A binder for this site on the MarR family protein from Commensalibacter communis had to accommodate a mixed surface, where proline, leucine and isoleucine lay among serine hydroxyls and the positive charges of arginine and lysine. All structures and outcomes described here came from computation, with nothing measured at the bench.

Target sequence: MNISKEPNEVSELRNNIVALARALKQSARSGDESWSNLMVLGLIERSNGKITPSEIGAALEIRSSNLASLLKNLLQRKLIIRVTDENDKRKILLGITDSGLNLVRTKRQERDLWLQEAMQSLSQEEQTQLFEAGKLIKRIIDSKLEQD

Starting design, a helical minibinder of 76 residues: SRGELFDKAVGKAIEFAEENGIPEVLVFYIAYYLFLKLLRENGLPDEEEERAYLEKVEEDEEVRKLYEILEEHFGN

With I14->Y in the binder's first helix, predicted binding was far stronger than for the starting design. Isoleucine had touched only target I92, whereas tyrosine lay against both I92 and R82, probably because its broad ring could span them. Binder E24 traded its salt bridge to R82 for contact with target L75, and binder F6 and V10 reached target L67 and P53, respectively. This candidate became the working design.

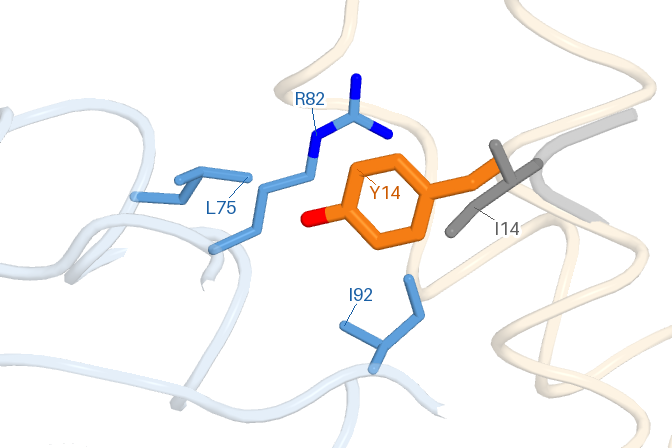
I14->Y beside target L75, R82 and I92, with the old side chain gray, the new one orange and target residues blue. Dashes in these pictures mark polar contacts in a single prediction; the text follows the consensus of the predictions, so the two can differ.

The next candidate modeled A52->S in helix 3, which appeared to leave binding unaffected. Alanine and serine both just grazed target S65, so the added hydroxyl found no evident partner. Alanine stayed.

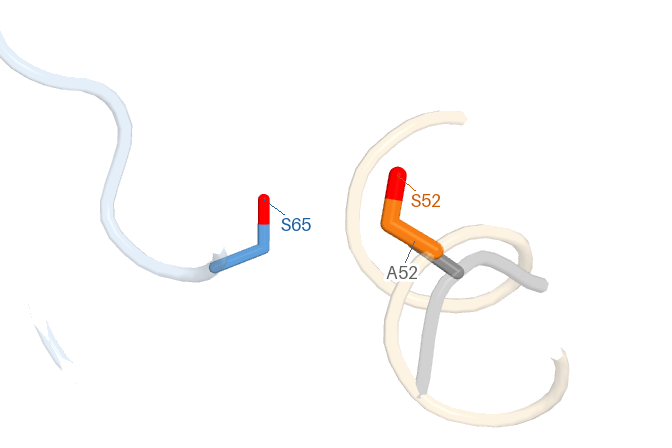
A52->S near target S65.

With Y14->K, the binder was expected to bind far less tightly. Lysine kept the contact with target I92 but lost R82, and the return of binder E24's salt bridge did not compensate. A flexible, positive chain was presumably a poor substitute for a ring beside arginine.

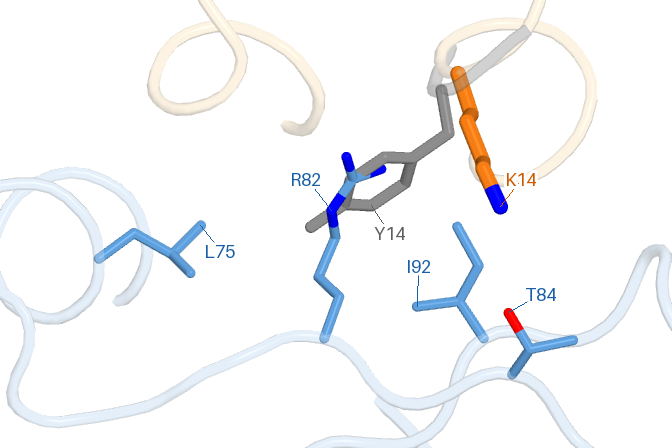
Y14->K with target L75, R82, T84 and I92.

With E62->W in helix 4, computed binding was weaker than for the working design. Glutamate had been at the edge of contact with target K72, while tryptophan found no stable partner. Removing a negative charge near that lysine may have been the cost.

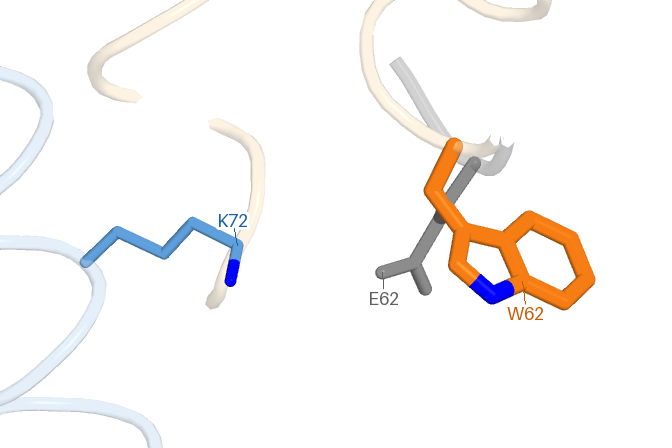
E62->W near target K72.

Modeling V27->M in helix 2 suggested little change in binding. Valine had skimmed target L75, whereas methionine reached I92, and binder Y14 and E24 gained polar contacts with target R82. E24 also left target L75, perhaps offsetting those gains, and valine was retained.

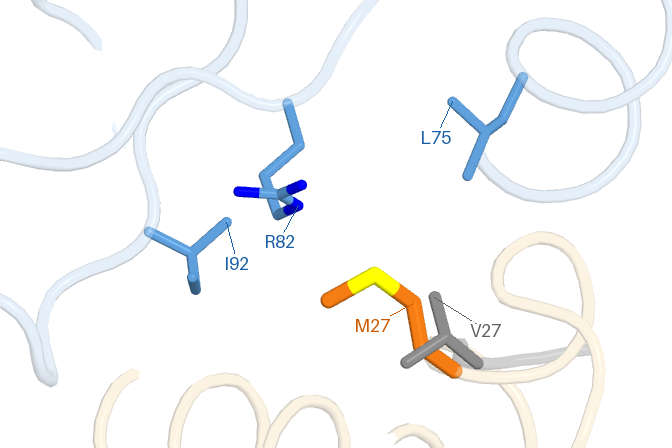
V27->M among target L75, R82 and I92.

With Y14->E, the binder was expected to hold the target far less tightly. Glutamate formed a salt bridge with target R82 and still touched I92, but binder D7 lost its hydrogen bond to target T52. Since both charges fared badly at position 14, the aromatic surface seemed to matter more than charge pairing.

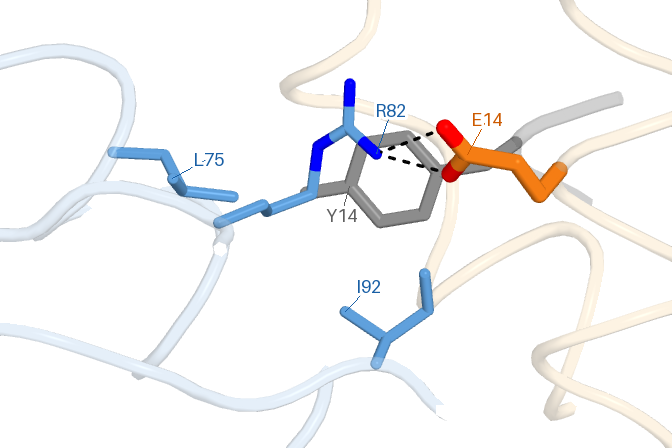
Y14->E beside target L75, R82 and I92.

With V10->M in helix 1, predicted binding fell below that of the working design. Methionine met the same target residues as valine, P53 and I92, but binder D7 lost hydrogen bonds to target T52 and the S54 backbone. The longer chain may have disturbed how the helix sat.

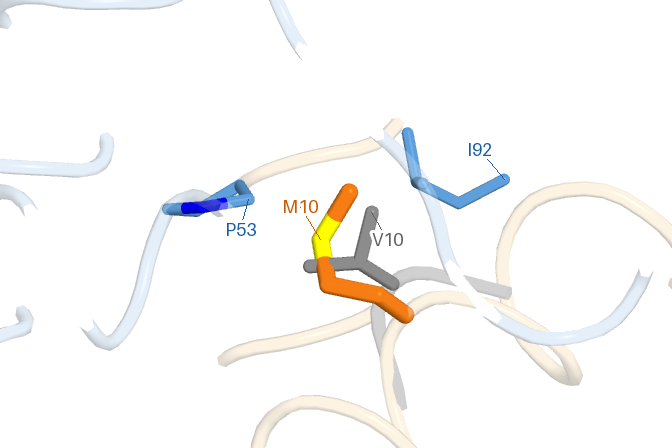
V10->M against target P53 and I92.

G3->E, near the start of helix 1, appeared to leave modeled binding unchanged. A hydrogen bond from the glycine backbone to target S54 gave way to packing against the same serine, apparently an even exchange. The replacement was not carried forward.

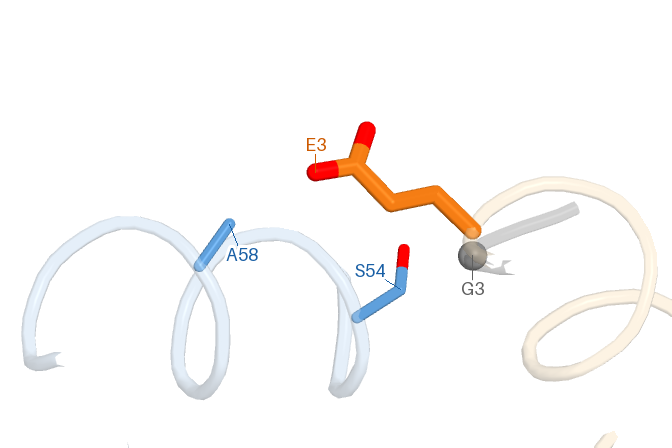
G3->E near target S54 and A58.

With V27->Y, much looser binding was expected. Tyrosine lost valine's slight contact with target L75 and made no lasting one of its own, while binder F6, V10 and E24 came away from target L67, P53 and L75, respectively. As flexible methionine had been tolerated here, the rigid ring probably fitted poorly.

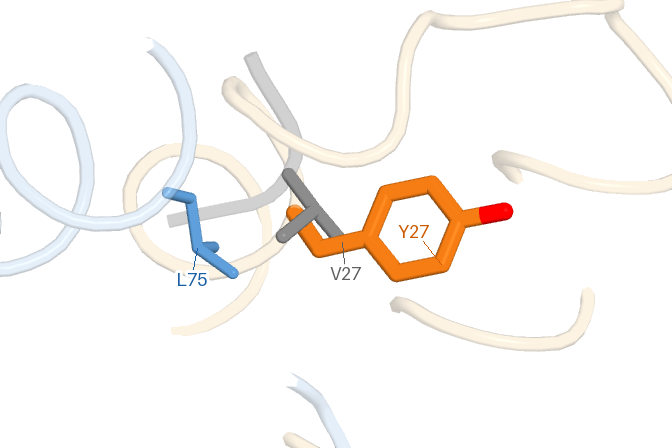
V27->Y near target L75.

With E24->N in helix 2, computed binding was weaker than for the working design. Glutamate had rested against target L75, which the shorter asparagine hardly reached. Lost reach, or lost negative charge near target R82, could have been responsible.

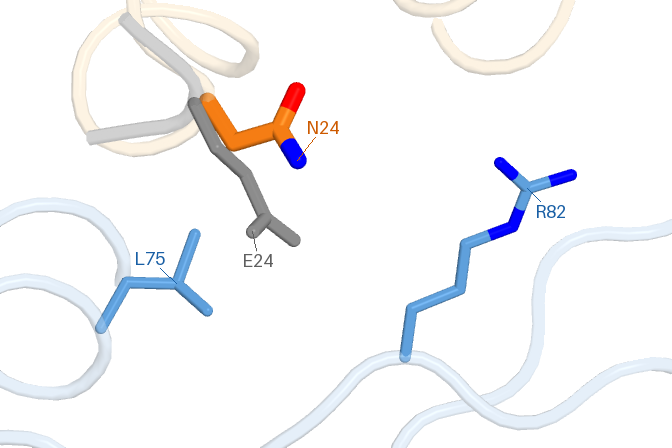
E24->N with target L75 and R82.

Another candidate modeled G3->N, with no apparent effect on binding. Like glutamate, asparagine leaned on target S54 in place of glycine's backbone hydrogen bond, suggesting a tolerant position. Glycine stayed.

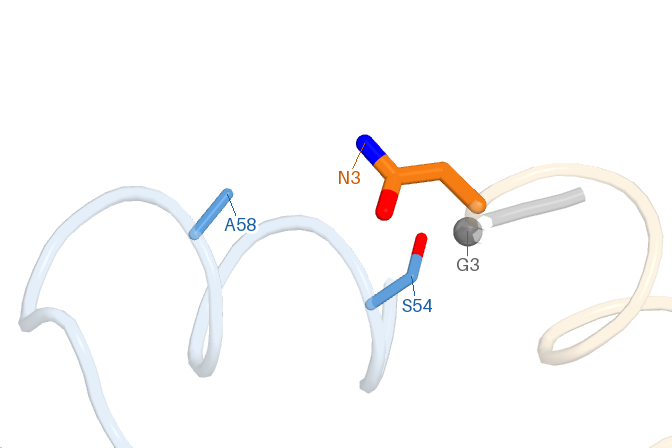
G3->N near target S54 and A58.

With L26->P in helix 2, the binder was expected to bind about as tightly. Leucine had only brushed target K72, and proline made no consistent contact. Proline often disrupts helices, but may have been tolerated this near the start of one. It was not adopted.

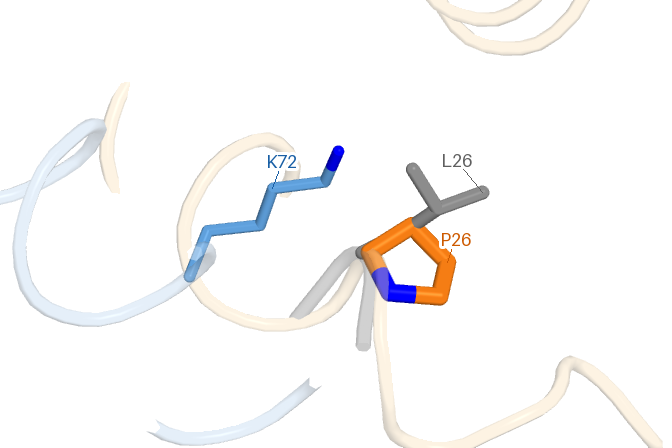
L26->P near target K72.

With G11->R in helix 1, predicted binding roughly matched that of the working design, which was kept. Glycine had been in marginal contact with target R90 and I92, while arginine lay along R90. Repulsion between like charges may have canceled any benefit, or this contact may simply have mattered little.

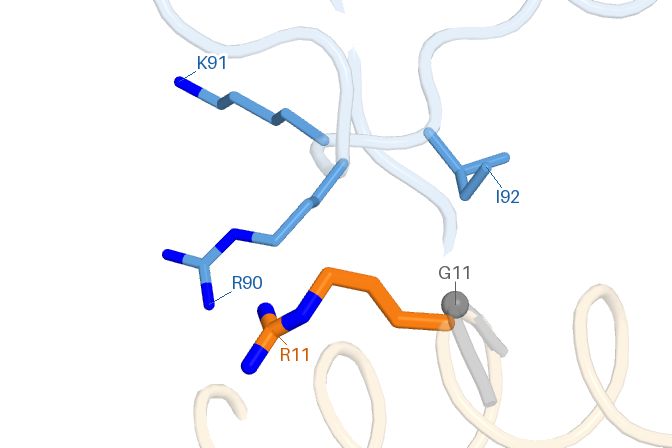
G11->R beside target R90, K91 and I92.

When Y32->M in helix 2 was modeled, it appeared to enhance binding. Methionine covered the same target residues as tyrosine, S64, S65 and A68, while binder Y29 gained a hydrogen bond to target S69 and binder F6 lost touch with target L67. A slimmer, flexible chain plausibly settled better over this patch of small residues. The candidate, now carrying Y14 and M32, became the working design.

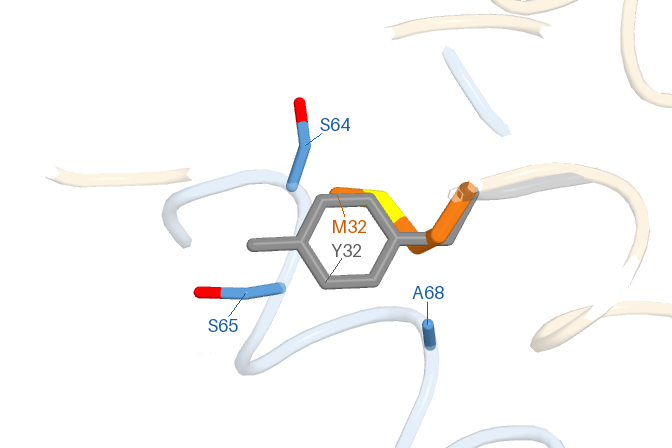
Y32->M against target S64, S65 and A68.

With D60->E in a binder loop, binding was expected to be about as tight as for the new working design. The longer acid turned a faint contact with target K72 into a salt bridge, but binder E49 lost packing against target S65. Water may also have blunted the new charge pair, and aspartate stayed.

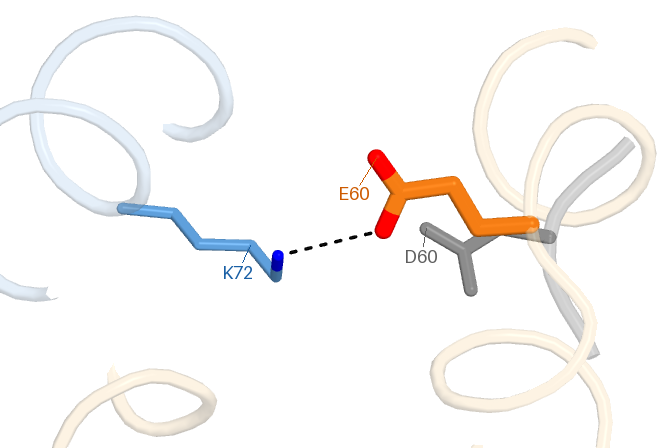
D60->E near target K72.

With V10->I in place, predicted binding was weaker than for the working design. Isoleucine still met target P53 and I92, but binder D7 lost packing against target T52. Both larger side chains tried here had thus disturbed D7, suggesting little spare room.

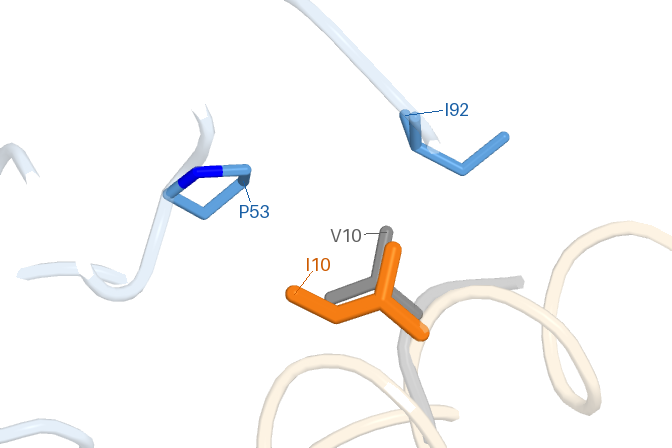
V10->I against target P53 and I92.

Modeling D7->W in helix 1 pointed to severely impaired binding. Aspartate had hydrogen-bonded to target T52 and to both the side chain and backbone of S54. Tryptophan lay against target T52 and K91 without those bonds, and binder E24, M32 and E49 also lost packing. Bulk apparently could not replace a compact hydrogen-bond acceptor.

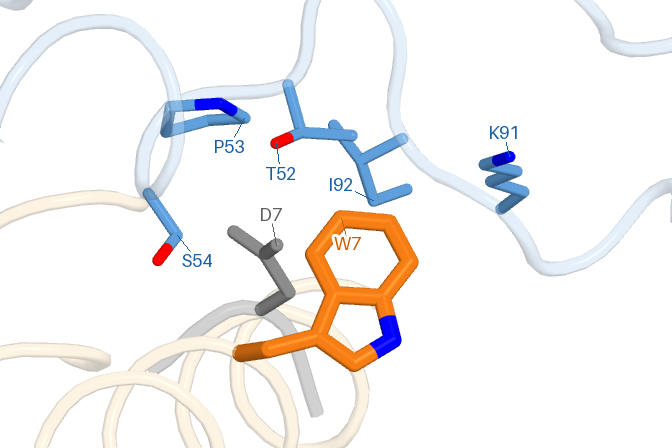
D7->W among target T52, P53, S54, K91 and I92.

With G11->E, the binder was expected to bind about as tightly as before. Glutamate reached target R90 and K91, where glycine had offered little contact, but formed no salt bridge. Neither charge had helped at this seemingly peripheral position, and glycine remained.

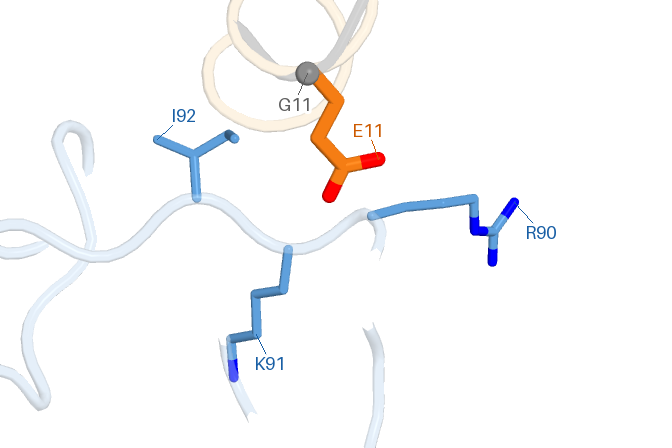
G11->E beside target R90, K91 and I92.

With E48->N in helix 3, computed binding was about the same as for the working design, which was left unchanged. Asparagine gave up glutamate's salt bridge and most of its contact with target R63. The contacts did not explain why this cost so little.

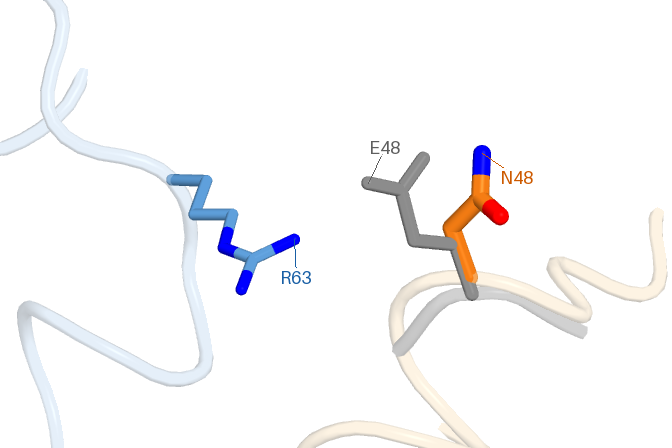
E48->N near target R63.

The best design overall carried I14->Y and Y32->M and was predicted to bind far better than the start, with a confidently modeled interface.

Its sequence: SRGELFDKAVGKAYEFAEENGIPEVLVFYIAMYLFLKLLRENGLPDEEEERAYLEKVEEDEEVRKLYEILEEHFGN

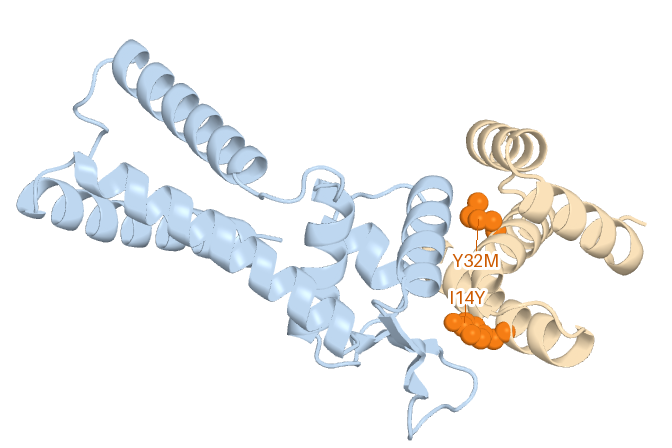
The whole final complex, with the target pale blue, the binder pale orange and side chains differing from the start as orange spheres.

For this target, the predictions favored tyrosine at binder position 14 across target R82 and I92, a small valine at 10 against target P53 and I92, and aspartate at 7 to hydrogen-bond with target T52 and S54. They preferred methionine to tyrosine at binder position 32, over target S64, S65 and A68, and glutamate to the alternatives tried at binder positions 24 and 62. Binder F28 on the target's hydrophobic patch, with V25 and Y29 nearby, and binder E49 at target S64 and S65 also carried the modeled interface, although none was varied.

The predictions argued against either charge at binder position 14, larger side chains at 10, and the bulky aromatics tried at 7, 27 and 62. Replacements at binder positions 3, 11, 26, 48, 52 and 60 made little difference, and an added salt bridge alone was no sign of stronger predicted binding.